# Shaping an antibody interface on CutA

An arginine projects from a helix of CutA, a divalent-cation tolerance protein from Actinomycetes, with acidic neighbours and a proline-bearing loop nearby. This patch is the target of an antibody Fv. All structures and binding effects here are computed, and only experiments could confirm them.

Target sequence: MADYVQVQTATQTREQAVELARTAVAERLAAGAQIIGPVASVFWHNGEFGTGEEWQLLLKTRIERYADLERHLQAAHPWQNPEVVAVPILAGARTYLGWIDSTLTSTDDQ

Starting antibody: VH: QVQLVQSGAEVKKPGASVKVSCKASGYTFAFYRIHWVRQAPGQGLEWMGNIHADDGNTNYAEKFKNRVTMTRDTSISTAYMELSRLRSDDTAVYYCARIRTPYYLLYWGQGTLVTVSS VL: DIVMTQSPLSLPVTPGEPASISCRSSQNLANEYTPQYLEWYLQKPGQSPQLLIYKVSKRFSGVPDRFSGSGSGTDFTLKISRVEAEDVGVYYCFQLEGQIITFGQGTKVEIK

Folding the sequences together gives this model.
Amino acid sequence: MADYVQVQTATQTREQAVELARTAVAERLAAGAQIIGPVASVFWHNGEFGTGEEWQLLLKTRIERYADLERHLQAAHPWQNPEVVAVPILAGARTYLGWIDSTLTSTDDQ
Amino acid sequence: QVQLVQSGAEVKKPGASVKVSCKASGYTFAFYRIHWVRQAPGQGLEWMGNIHADDGNTNYAEKFKNRVTMTRDTSISTAYMELSRLRSDDTAVYYCARIRTPYYLLYWGQGTLVTVSS
Amino acid sequence: DIVMTQSPLSLPVTPGEPASISCRSSQNLANEYTPQYLEWYLQKPGQSPQLLIYKVSKRFSGVPDRFSGSGSGTDFTLKISRVEAEDVGVYYCFQLEGQIITFGQGTKVEIK
């Protein structure tokens, strides 16, 4: 049972990933975000084999924020069925995890 | 500040089409979906669908799927909703709206009255 | 597709009287990590809908504490502890599931 998660999504452009990250962090749904790209993608979509370029967004947060973050990412995402998954953070440096906690403890009142 | 400004009222005959525009300002248009919701006189709110401004990807409510087309022109930050084969029961106020999370608010346009009468 | 069913559809009230509106979702999409969400909107006469309650029970900024939301699973309730004249209008339950919006039919609250 992980207390912290890395939430992952991907977008077609870097600018899309930056905007999703900015809004997630600004609303305190995640403590921080990293964007990796371009990455190659290989997939099946609507029965067709495809390749492409994507930008991976990595968001650090607590498990308690995952539901709100998922809703946020799904609602804002340009794709109809975007990747939105949580990967458990099994362990981390104490002070780094403490930073996540302190960053997320702002009030949620408007 | 987010603002959605819609085109003016229209009167149409049954069988015609109508295209309502929604001009957005106060945010980066390309990053967000525009939702379309209608309200017939004395009736409730009815979601019609949405479009993502960047790639034009759409979701249509099943009821409207075969008659509605949603498009956008990113160069003028404007979304469009076109409803074809109009009937008298399509008389309604048509709204465009945008979601703001995490508070789950909709920013609403002022509405566009479309009247379908013979 | 989710269907949201409100009851009652018409609710005449006397000022100072409590009011209760129920909303039922046709599906429970909650799981261990993601609860089912529900919002309540009020559309006052001549106005656009305005958010009252989000995440089932949280009051939006500026919403009086006489409004409260509750529920879980597929059954949700909005309560007004003492109705005031300014509370008239149509109340909608609302769900945003992914990119899809569903409204209830609306409950018209009016002074009798």

H: and L: mark heavy- and light-chain residues, numbered sequentially along each chain; target residues have no prefix. Each mutant is built from and compared with the template, the best design so far.

## H:Y to H at position 103, L:Y to V at position 37, L:G to L at position 98

L:Y37 hydrogen-bonds to D68 and rests against R71, L:G98 grazes Q74 and A75, and H:Y103 has no lasting contact. What happens when all three change?

Predicted binding is weaker. L:L98 meets Q74 and L:V37 still touches R71, but valine has no hydroxyl to offer D68, which may contribute.

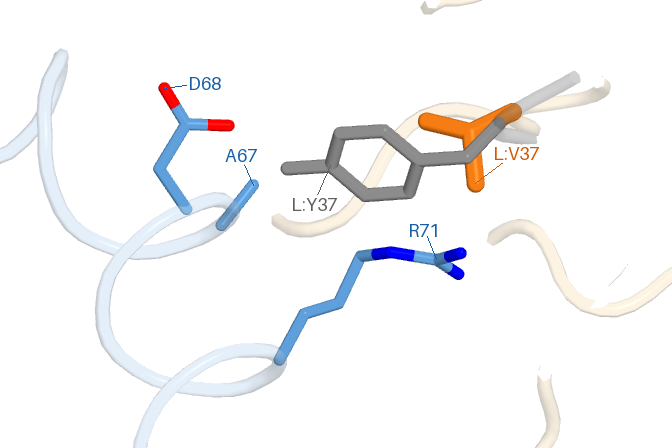
L:Y to V at position 37 near A67, D68 and R71, with the old side chain gray, the new orange and target residues blue. These views use one predicted model apiece and draw its polar contacts as dashes; the description keeps to bonds found in a majority of the models.

## L:Y to D at position 54

Framework residue L:Y54 makes no consistent target contact. Does replacing it matter?

The substitution is predicted to be severely damaging. Aspartate only brushes R71, while H:R33 loses its bond to H77. The tyrosine may support the binding loops indirectly.

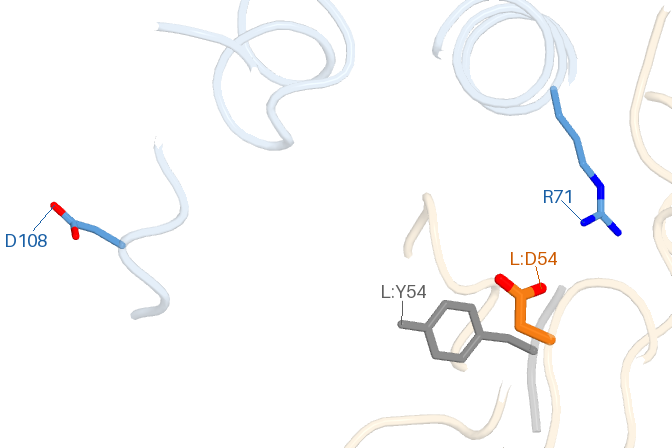
L:Y to D at position 54, with R71 and D108.

## H:T to D at position 101, L:P to L at position 35, L:L to D at position 96

H:T101 hydrogen-bonds to H72, L:P35 sits against A67, and L:L96 skims R71 and A75. How do two acids and a leucine fare here?

Predicted binding is far weaker, and no reliable bound arrangement emerges. Burying charges could be costly, but no contacts are available to check that.

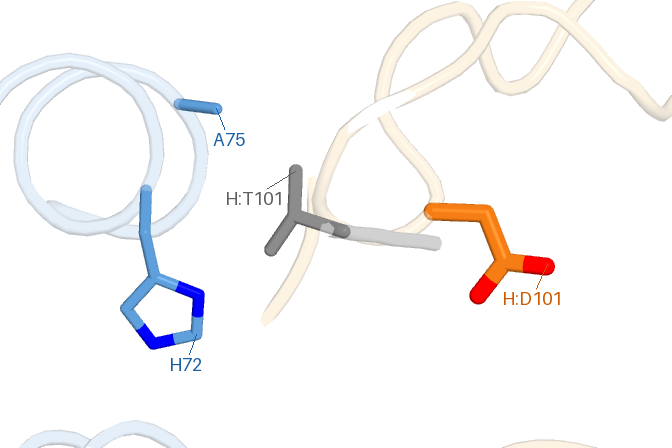
H:T to D at position 101, with H72 and A75.

## H:F to V at position 31, H:Y to F at position 103, L:Q to D at position 99

H:F31 covers E15 and E19, and H:Y103 is unengaged. L:Q99 touches Q80 and hydrogen-bonds to the backbone of Q74, H77 and W79. What follows from replacing them?

The combination is predicted to be damaging. H:V31 meets E19 and T23, and H:F103 engages D68 and R71, but L:D99 loses the backbone bonds. Unlike glutamine, aspartate cannot donate hydrogen bonds to carbonyls, a plausible cause.

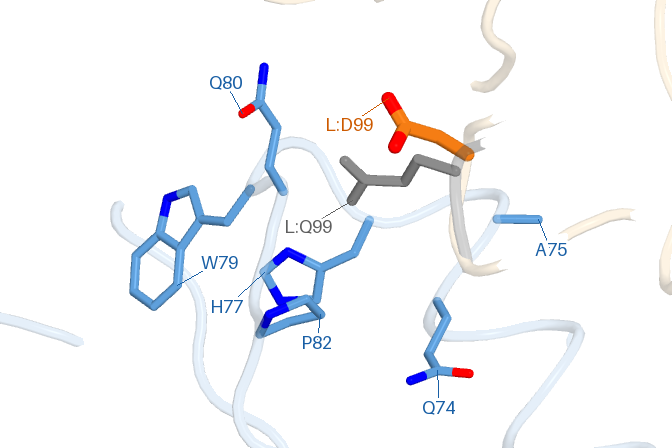
L:Q to D at position 99, with Q74, H77, W79 and Q80.

## H:F to T at position 31

What if only the H:F31 ring, lying over E15 and E19, is exchanged?

This is predicted to be tolerated, with little change, so the starting design remains the template. Threonine hydrogen-bonds to E19, perhaps offsetting the lost packing.

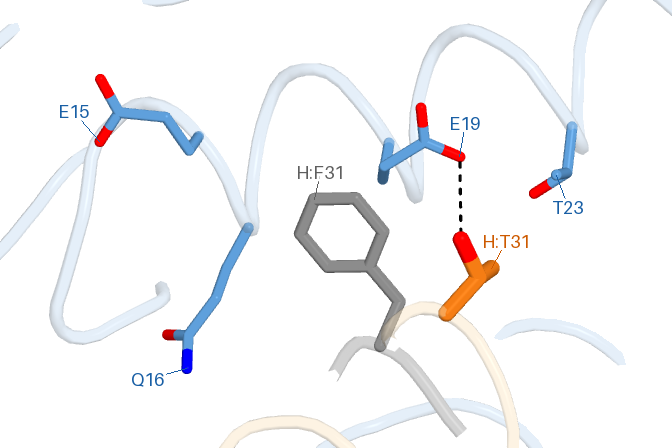
H:F to T at position 31, with E15 and E19.

## H:H to F at position 52

H:H52, in CDR-H2, leans on P78. How does a nonpolar ring compare?

Predicted binding is stronger, and this mutant becomes the template. Phenylalanine touches the same proline, so the gain probably reflects a better hydrophobic fit between the rings.

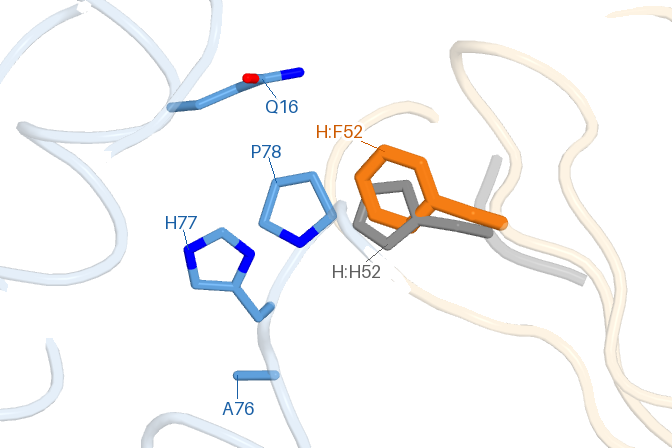
H:H to F at position 52, with H77 and P78.

## H:Y to W at position 32, H:D to N at position 55, L:Y to H at position 37

H:Y32 hydrogen-bonds to E19, H:D55 has no stable partner, and L:Y37 bonds to A67 and D68 while flanking R71. What does changing them do?

It weakens predicted binding. H:N55 gains a bond to the P78 backbone and L:H37 one to R71, but H:W32 merely grazes E19 and T23. Losing the tyrosines' bonds may outweigh those gains.

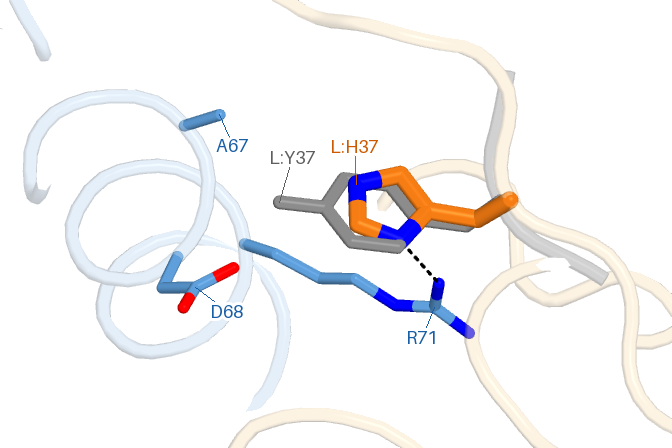
L:Y to H at position 37, with A67, D68 and R71.

## H:F to W at position 52

With H:F52 resting on P78, what does a larger ring bring?

Tryptophan is predicted to be damaging. It keeps the proline contact, but H:D54 loses its hydrogen bond to Q16, suggesting that the bulk disturbs CDR-H2.

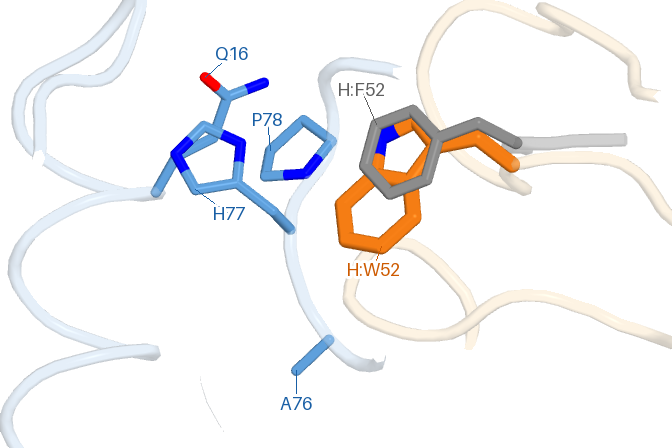
H:F to W at position 52, with Q16 and P78.

## H:T to I at position 101, L:E to Y at position 32, L:G to R at position 98

H:T101 bonds to H72, while L:E32 lightly touches M1 and L:G98 skirts Q74 and A75. How are bigger side chains received?

Predicted binding is much weaker, with no dependable placement on the target. Removing threonine's hydroxyl or crowding the glycine site might be responsible; the effects cannot be separated.

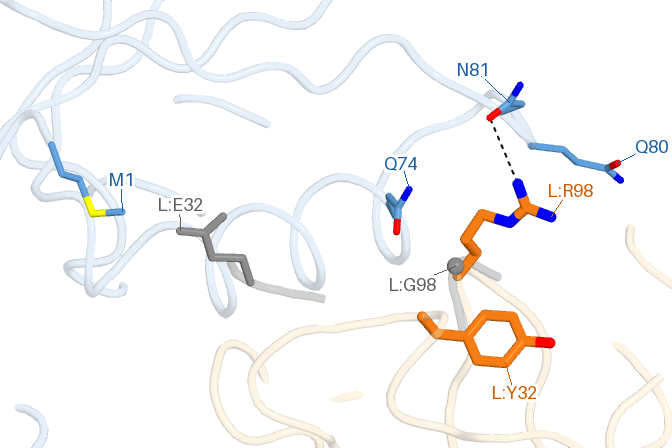
L:G to R at position 98 and L:E to Y at position 32, with M1, Q74 and Q80.

## H:A to R at position 30, H:Y to H at position 32, H:D to N at position 55

Of these residues, only H:Y32 holds the target, through its bond to E19. Which way does the balance tip?

The set is predicted to be advantageous, and all three substitutions join H:F52 in the template. H:R30 finds no lasting partner and H:H32 just reaches E19, but H:N55 bonds to the P78 backbone. Nearby, H:F52 adds contact with H77, and H:N57 bonds to Q80. The new amide donor may help, although it also appears in a mutant with weaker predicted binding and is never tested alone.

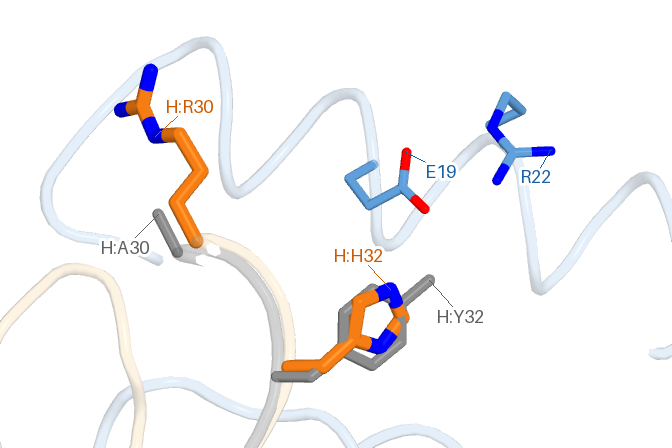
H:Y to H at position 32 and H:A to R at position 30, with E19 and R22.

## L:G to D at position 98

L:G98 scarcely meets Q74 and A75. What does an acidic side chain do here?

It is predicted to be highly damaging. Aspartate finds no stable contact, and H:Y104 and L:Y37 lose bonds to the backbone of H72 and A67, respectively. CDR-L3 may need glycine's small size or flexibility.

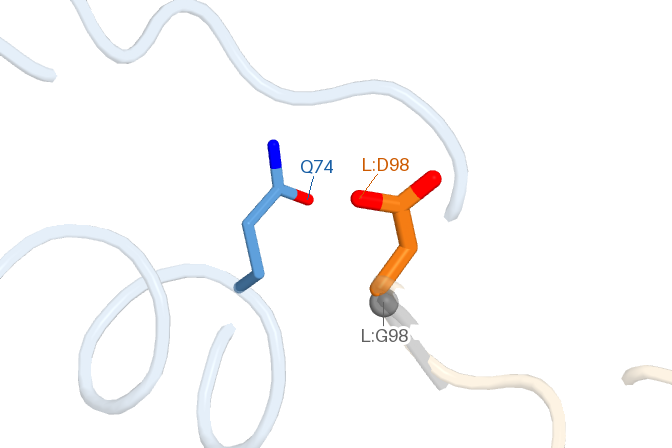
L:G to D at position 98, with Q74.

## H:R to T at position 33, H:N to T at position 57, L:Q to V at position 99

H:R33 bonds to the backbone of H77 and P78, H:N57 to P78 and Q80, and L:Q99 to Q74, H77 and W79. What comes of short, branched replacements?

Predicted binding is far weaker, and the complex cannot be modelled with confidence. These side chains probably lack the reach or donors to hold the target's loop.

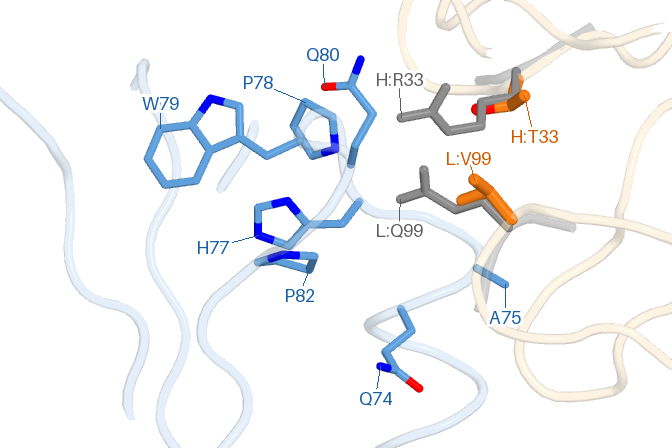
L:Q to V at position 99 and H:R to T at position 33, overlaid on the template's pose beside H77, P78 and W79.

## H:F to G at position 31, L:T to D at position 34, L:Y to T at position 37

H:F31 spans E15, Q16 and E19, L:T34 meets Y66 and A67, and L:Y37 engages A67, D68 and R71. What if both rings go and an acid arrives?

The result is much weaker predicted binding, with the antibody displaced. H:G31 retains only glancing contacts, and L:T37 keeps just R71. L:D34 forms a salt bridge with R71 while L:E39 loses its own, and the new acid lies near E70, where repulsion is likely.

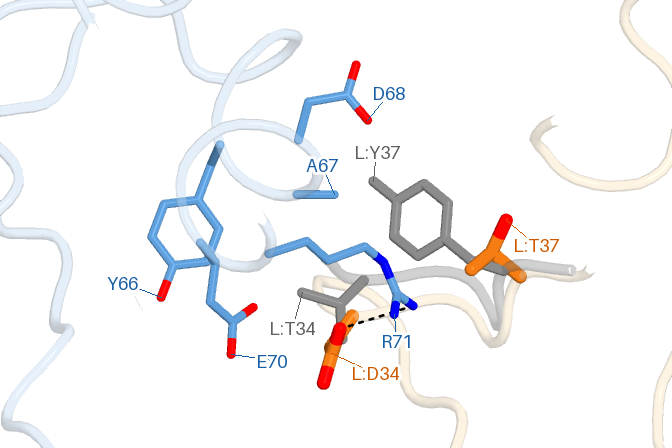
L:Y to T at position 37 and L:T to D at position 34, with D68, E70 and R71.

## H:Y to G at position 104, L:K to N at position 58, L:E to Y at position 97

H:Y104 lies against R71 and bonds to the H72 backbone; neither light-chain residue has a regular partner. How much do they matter?

The substitutions are predicted to be tolerated, without a gain, so the template stays. Glycine gives up the tyrosine's contacts, but a new bond from the H:P102 backbone to R71 may compensate.

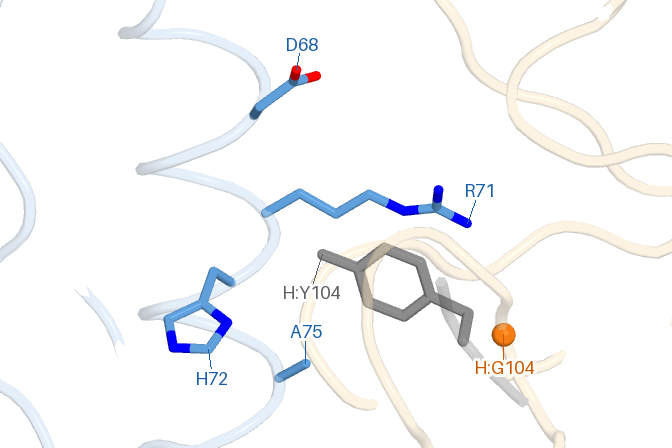
H:Y to G at position 104, with R71 and H72.

## H:F to Y at position 31, H:R to K at position 33, L:E to N at position 39

H:F31 covers E15, Q16 and E19, H:R33 bonds to H77 and P78, and L:E39 pairs with the charge of R71. How does this mutant compare?

It is predicted to be very damaging. H:Y31 keeps its contacts, but H:K33 bonds to the backbone of A75 and H77, and L:N39 releases R71. H:N55 and H:N57 also let go of P78. The lost salt bridge and rearranged hydrogen bonds could both contribute.

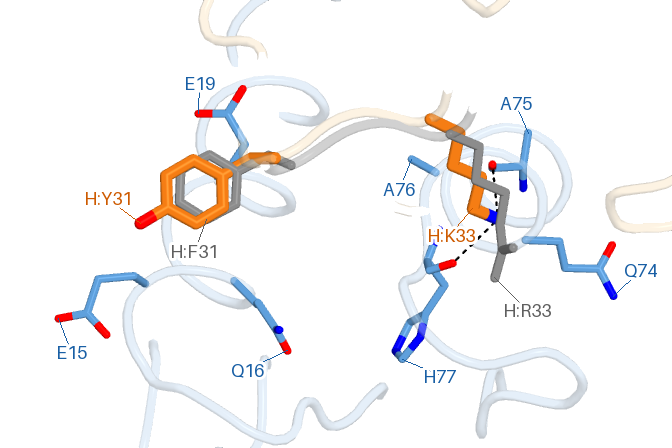
H:R to K at position 33 and H:F to Y at position 31, with E19, A75 and H77.

## What CutA wants from a binder

The best design carries H:R30, H:H32, H:F52 and H:N55. Its interface is confidently modelled, and predicted binding is far stronger than at the start.

Final antibody: VH: QVQLVQSGAEVKKPGASVKVSCKASGYTFRFHRIHWVRQAPGQGLEWMGNIFADNGNTNYAEKFKNRVTMTRDTSISTAYMELSRLRSDDTAVYYCARIRTPYYLLYWGQGTLVTVSS VL: DIVMTQSPLSLPVTPGEPASISCRSSQNLANEYTPQYLEWYLQKPGQSPQLLIYKVSKRFSGVPDRFSGSGSGTDFTLKISRVEAEDVGVYYCFQLEGQIITFGQGTKVEIK

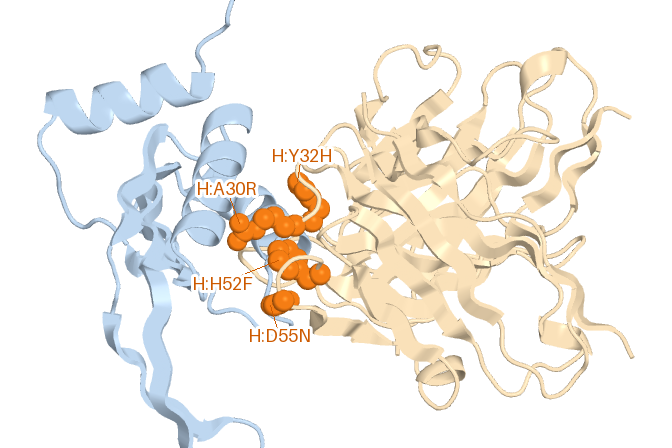
The final complex, with the target pale blue, the antibody pale orange and changed side chains as orange spheres.

The predictions favor hydrogen-bond donors facing the target backbone from Q74 to W79, supplied by H:R33, H:N55, H:N57 and L:Q99. Against P78, they prefer H:F52 to either histidine or tryptophan. Along the helix, the favored design pairs L:E39 with R71 and L:K55 with D68, while L:Y37 and H:T101 hydrogen-bond to D68 and H72. Most of these roles are inferred from contacts and combined substitutions.

There is some predicted freedom at H:F31 and H:Y104. The predictions argue against stripping the backbone-facing donors, placing an acid beside E70, or putting aspartate in place of L:Y54 or L:G98, even though those two hardly contact the target.